An antibody Fv against a plant DNA-directed RNA polymerase

The binder covers a surface of a DNA-directed RNA polymerase from Pentapetalae that is built mainly of strands, bordered by loops and a helical stretch. Charged and polar side chains mingle there with aromatic and aliphatic ones. All structures described here are computed, not measured, as is every verdict on whether a swap strengthens, weakens or maintains binding.

Target sequence: MDQEFLTAPVNSAVDKFQLIPEFLKVRGLVKQHLDSFNYFVNTGIKKIVRANDRVEATRHPYIYLRFFNVKIGKPSIMKDGNSDLISPQTCRLSDRTYAAPITVDIEYTLGSPDNLRKETRPEVNIGSMPIMLRSCCCVLNNRDEDELAKLGECPLDPGGYFIIKGNEKVILIQEQLSNNRMNNSRH

Starting design: VH: EVQLVQSGAEVKKPGESLKISCKGSGYTSTGYQIGWVRQMPGKGLEWMGYIYLSNSDTRYSEKFKVQVTISADKSISTAYLQWSSLKASDTAMYYCARTPDSSYSSHAYAVWGQGTLVTVSS VL: DIVMTQTPLSLSVTPGQPASISCRSSQSDVVVVLNDELHWYLQKPGQSPQLLIYEVEERASGVPDRFSGSGSGTDFTLKISRVEAEDVGVYYCMQFDSGVYTFGQGTKVEIK

A model of the two together, with the target as the first chain:
Amino acid sequence: MDQEFLTAPVNSAVDKFQLIPEFLKVRGLVKQHLDSFNYFVNTGIKKIVRANDRVEATRHPYIYLRFFNVKIGKPSIMKDGNSDLISPQTCRLSDRTYAAPITVDIEYTLGSPDNLRKETRPEVNIGSMPIMLRSCCCVLNNRDEDELAKLGECPLDPGGYFIIKGNEKVILIQEQLSNNRMNNSRH
Amino acid sequence: EVQLVQSGAEVKKPGESLKISCKGSGYTSTGYQIGWVRQMPGKGLEWMGYIYLSNSDTRYSEKFKVQVTISADKSISTAYLQWSSLKASDTAMYYCARTPDSSYSSHAYAVWGQGTLVTVSS
Amino acid sequence: DIVMTQTPLSLSVTPGQPASISCRSSQSDVVVVLNDELHWYLQKPGQSPQLLIYEVEERASGVPDRFSGSGSGTDFTLKISRVEAEDVGVYYCMQFDSGVYTFGQGTKVEIK
């Protein structure tokens, strides 16, 4: 059916076959964004955390705090100590940022050198990370058309962008020669 | 040498109470955790909960949190697992286990007791 | 609730041949960035469990170098390069996460 639809004659100003190459280009660019974000989450954050996962007291290294079991949670917001789940569409409609909590387990020491204790605090929220739509952290990941429709999403939307305070944002960083010069090639 | 010695096997009837013990030796620190693990006949290991001897801070598996009480007496390096009313389904081997003292050691259970067999039958 | 799933549940191995055991966490709505609190235990017939591998890949004291661990995120593997008669027993993975310990269901290793 889709093959016959794609080959059907079209008497409009827009030929459906002319749209297919452009659609594939957009999907290719989005794949790069998605791969970069997924790499950052799966590898980049791990590398940063392992380099910085221990804080020791000056001159008393037996007094320390260590992070472990780092996770990116479900996209959510915190209200009065409660966690409410969010979706891209609810963030668009409510001018919120589509973001997920970063949690760690913390190991720390208390007491004196003679009577040192090691204790653990689970699932400590250390921040919130904006989530790229259709990434490994996104609630839209691996959803079928019916599920996407229930979430208010078009199945043809490839993702690869963020929702910041209700606005869809794509990374438009361009080569830096300057602090004030922006290249229009990506805007 | 670090050791955990558990109390002896118990034969009980449904509805009776029971308290079993796990005594540690060879450790000089009180910053360690004692965990309790159940193994039903022919089944795998199930974590029940733990206690930090230093401050009696406890954590329970959701499955066991209303079924048992974990307690400790740090003056004698002993942890306890207690039932107020045993059921036949509590028939199992119960192990205690301890985390290492080392500051870079994991939360792995490195030392295990010999186990306490609890049999509950009418 | 986290579930640790081991595969296979039973393994019959010719002496001297390799063996591999997989352990997978059920944390489906969470991206696990770093999880170093994954450990492996061996329970030989009639004995208490004993620590085999801690923190994914570190061998416990006295554990032969034919045992190795690997993995990250939600997927972990224990390998035995050459299974010996003394390796018979049930192997368990265990995770410590969010203050909770969770065992896998166990993998029984036998010599055929």

Numbering runs sequentially along each chain and follows no antibody scheme. Binder residues carry the prefix VH or VL, and unprefixed residues belong to the target. Each variant is made from and compared with the template, the best design so far.

1. VL L34D replaces a CDR-L1 leucine that lies against K46, R50 and V70 and pairs its backbone with V70. The swap is expected to enhance affinity, and the variant becomes the template. Aspartate keeps the K46 contact and the V70 pairing, adding a salt bridge to R50 and a backbone hydrogen bond to N69. Nearby, VL D29 gains a backbone bond to K74, although some VH contacts lapse. A carboxylate probably suits this basic patch better than a hydrocarbon does.

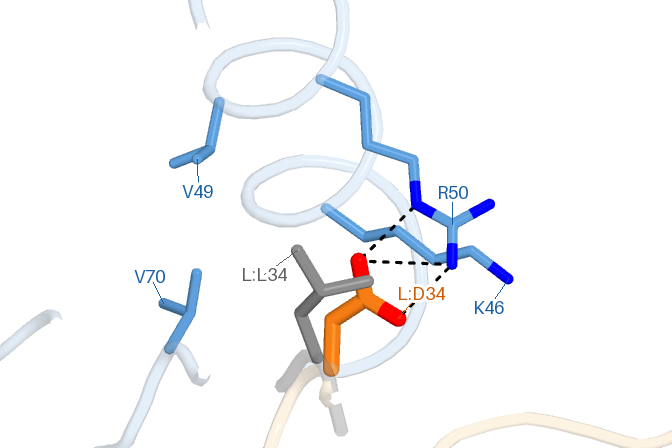
VL L34D beside K46, R50 and V70, with the old side chain gray, the new one orange and target residues blue. These views use one predicted model apiece and draw its polar contacts as dashes; the text counts only contacts that most of the models share.

2. VL V30I + VL D34M + VL D36Y alters a valine touching K71, the aspartate paired with R50 and another paired with R66. This variant is predicted to bind far worse. No reliable pose emerges, so its contacts cannot be described. Removing two acids that face arginines is a plausible cause, but the swaps cannot be judged separately.

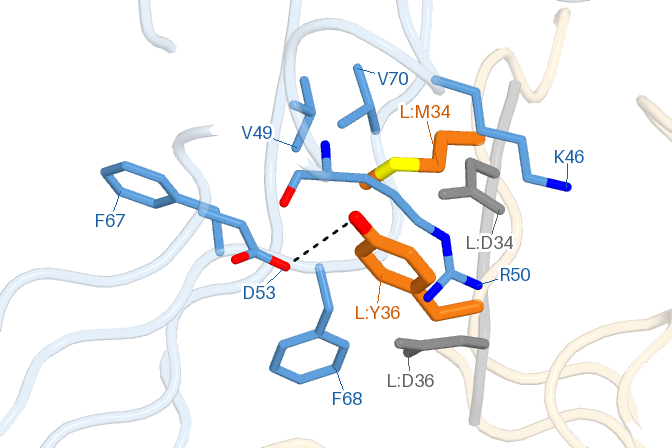
VL D34M + VL D36Y, with target residues including K46, R50, F68 and V70.

3. VH S54N changes a CDR-H2 serine that only grazes N115 and R117. Predicted binding is about the same, and the template stands. Asparagine donates a hydrogen bond to the L116 backbone, which may merely replace a bond to water.

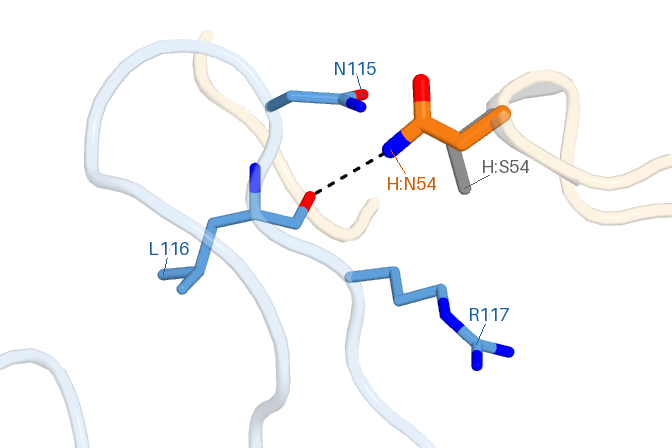
VH S54N near N115, L116 and R117.

4. VH S54E puts an acid in place of the same serine, at the fringe of N115 and R117. Affinity is expected to stay level, so serine remains. Glutamate also just brushes these residues and forms no salt bridge. Being near an arginine seems insufficient to make a negative charge useful.

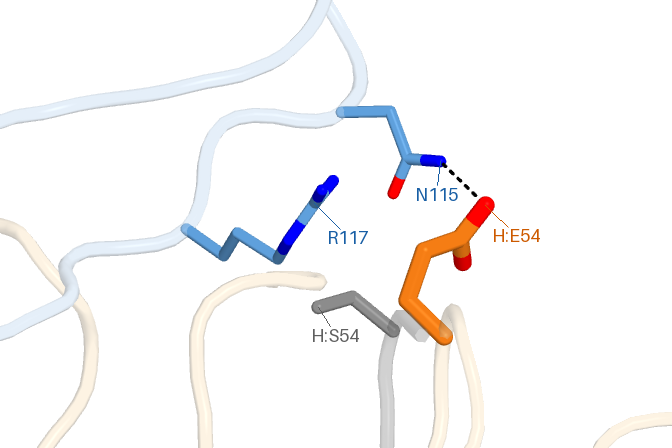
VH S54E beside N115 and R117.

5. VH G31N + VH Q33Y + VL G99A replaces a glycine whose backbone bonds to L116, along with two residues that lack steady target contacts. The calculation favors the combination, and all three swaps enter the template. VH N31 hydrogen-bonds to the backbones of P113 and L116 and rests against N115 and L116. VH Y33 bonds to the K118 backbone, while VL A99 meets T120. Each gains a plausible interaction, so none can be credited alone.

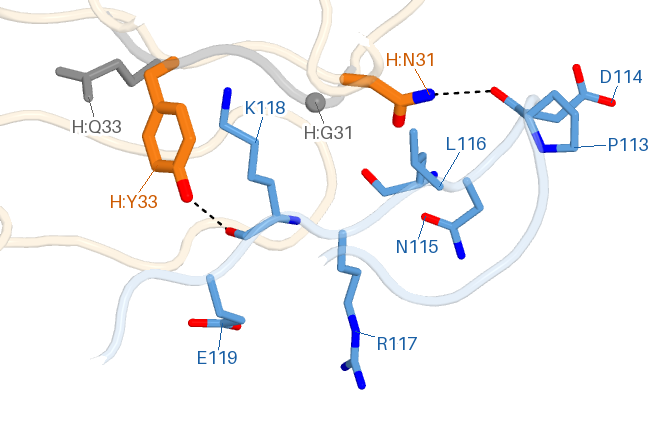
VH G31N + VH Q33Y along the target segment from P113 to E119.

6. VH S102D + VH H107F + VL N35D changes a serine lying against L116 and K118, a histidine bonded to E107 and an asparagine bonded to N69. A large reduction in affinity is expected. Neither new aspartate holds a steady contact. Phenylalanine touches F68 and E107 but cannot supply the histidine's hydrogen bond, and VH N31 loses its bonds to the target backbone. The accumulated loss of polar contacts probably accounts for the result.

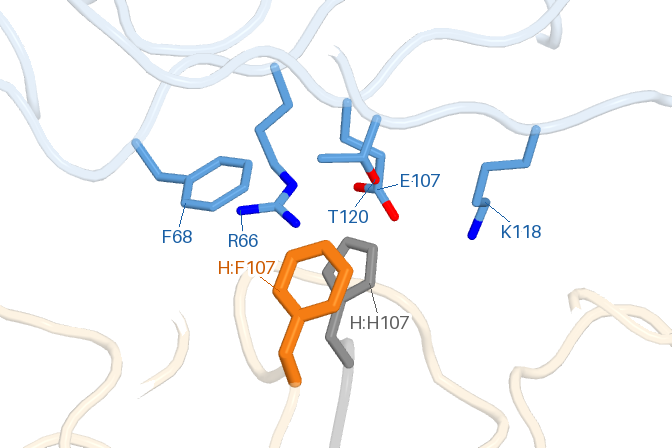
VH H107F among R66, F68, E107, K118 and T120.

7. VH Y104R exchanges a CDR-H3 tyrosine that bonds to K118 through its own backbone. The calculation shows no clear preference, and tyrosine is retained. Arginine makes the same bond, suggesting that the main chain does the work here.

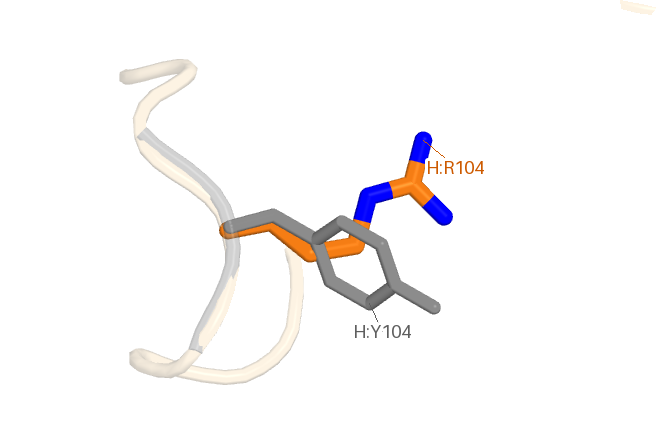
VH Y104R, with no target residue close enough to be drawn.

8. VL N35Y acts on the asparagine that touches and hydrogen-bonds to N69. The variant is predicted to bind worse. Tyrosine only skims R50, N69 and K71. Although some contacts appear elsewhere, VL D34 loses its backbone bond to N69 and VL D29 its salt bridge to K74. The ring seems unable to replace the small amide and may unsettle the loop.

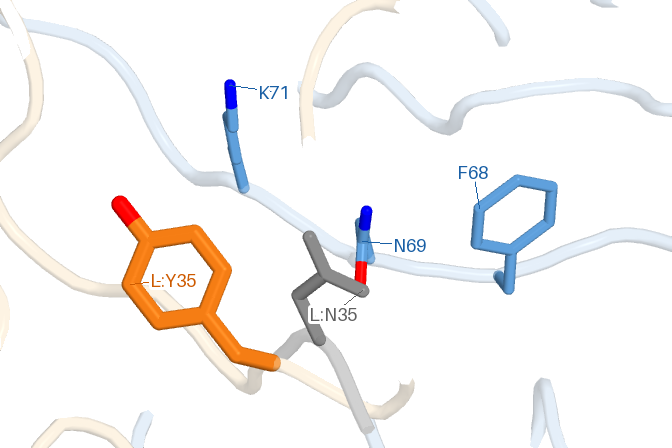
VL N35Y next to F68, N69 and K71.

9. VL D97K reverses the charge of a CDR-L3 aspartate that bonds to N69 and forms a salt bridge with K71, while sitting close to the acids D105 and E123. It is strongly disfavored by the calculation. The modelled complex is too uncertain to yield contacts. The interactions with K71 and N69 presumably outweigh any repulsion from the acids, and lysine would bring a like charge toward K71.

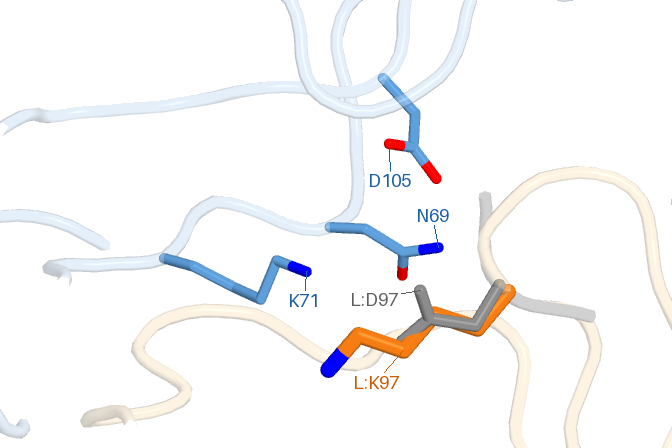
VL D97K with N69, K71 and D105.

10. VL D29P replaces an aspartate that engages K74 through packing, a salt bridge and a backbone hydrogen bond. The swap is expected to reduce affinity sharply. Only the packing survives. Proline has neither a charge nor a backbone NH, and it restricts loop geometry, any of which could contribute.

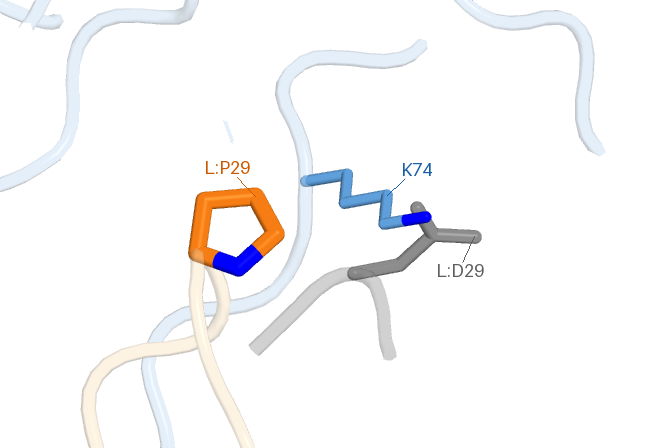
VL D29P beside K74, with the old binder laid onto the new pose.

11. VH Y52W enlarges an aromatic residue that leans on R117 and bonds to the L116 backbone. Computed binding is essentially unchanged, and the template keeps tyrosine. Tryptophan preserves the hydrogen bond and shifts its packing to L116 and K118, while VH S102 and VH Y104 lose contacts with K118. The gains and losses appear to cancel.

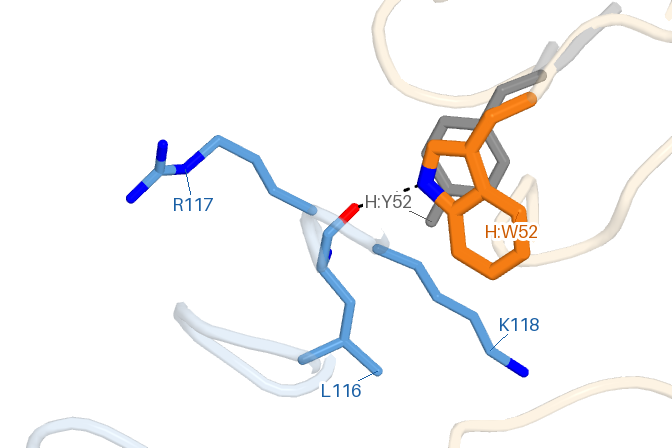
VH Y52W alongside L116, R117 and K118.

12. VH N31W + VH N55Y + VL S98R replaces the asparagine bonded to P113 and L116, another that scarcely reaches R117, and a serine bonded to K71, E123 and, through its backbone, D105. The calculation disfavors this set. VH W31 packs against Y62, P113 and L116 but loses the L116 hydrogen bond, and VH Y55 lies against N115 and R117. VL R98 forms a salt bridge with E123 yet places positive charge beside K71. The added packing apparently fails to repay the lost hydrogen bonds and the repulsion.

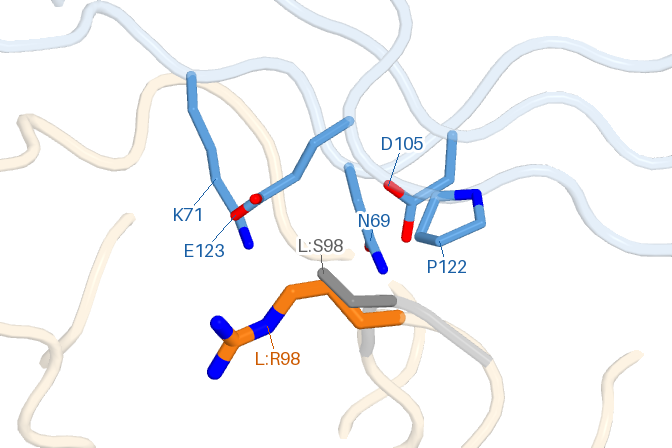
VL S98R among N69, K71, D105, P122 and E123.

13. VH N31G + VH S105R + VL S98N changes the asparagine that grips P113 and L116, a serine that touches R66, and the serine linking K71 and E123. Much worse binding is predicted. VH G31 has no lasting contact, and VH R105 keeps only a backbone bond to R66. VL N98 retains the D105 bond and touches P122 but gives up K71 and E123. As in the previous variant, lost hydrogen bonds at VH 31 and VL 98 are likely contributors, though neither position is tested alone.

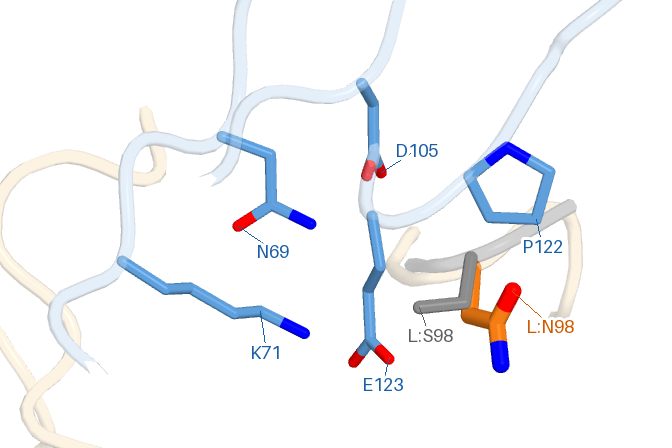
VL S98N near N69, K71, D105, P122 and E123.

14. VH S102P swaps the CDR-H3 serine that nestles against L116 and K118. It is expected to reduce affinity. Proline leaves L116 and makes only glancing contact with K118, and VH S54 loses its bond to N115. Despite new contacts elsewhere, the rigid ring may keep the loop from fitting this strand.

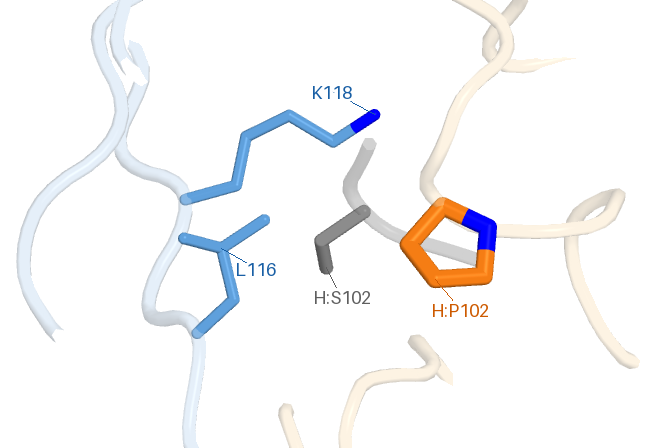
VH S102P beside L116 and K118.

The best design overall is variant 5, which carries VL L34D + VH G31N + VH Q33Y + VL G99A. It is predicted to bind far better than the starting design, and its interface is modelled with confidence.

Final design: VH: EVQLVQSGAEVKKPGESLKISCKGSGYTSTNYYIGWVRQMPGKGLEWMGYIYLSNSDTRYSEKFKVQVTISADKSISTAYLQWSSLKASDTAMYYCARTPDSSYSSHAYAVWGQGTLVTVSS VL: DIVMTQTPLSLSVTPGQPASISCRSSQSDVVVVDNDELHWYLQKPGQSPQLLIYEVEERASGVPDRFSGSGSGTDFTLKISRVEAEDVGVYYCMQFDSAVYTFGQGTKVEIK

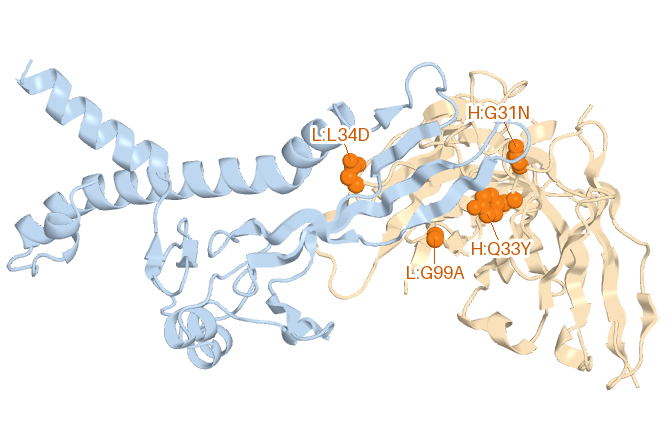
The whole final complex, with the target pale blue, the binder pale orange and side chains that differ from the start as orange spheres.

The predictions favor a binder whose CDR-L1 backbone pairs with the target from N69 to K74, with valines at VL 30 to 33 supplying packing. Acids should face the surrounding basic residues: VL D29 at K74, VL D34 and VL D36 at R50, VL E37 at R66, and VL D97 at K71. Single swaps support the aspartates at VL 29, 34 and 97 most directly. Compact, neutral polar residues are preferred at VL N35 and VH S102, and probably at VL S98.

Along P113 to T120, the favored arrangement combines hydrogen bonds from VH N31 and VH Y33 to the target backbone with a methyl group at VL A99, supported only as a set. VH 52, VH 54 and VH 104 tolerate the swaps tried without predicted gain. The calculations argue against removing or reversing the paired VL acids, placing proline at VL 29 or VH 102, and trading well-placed hydrogen bonds for bulk.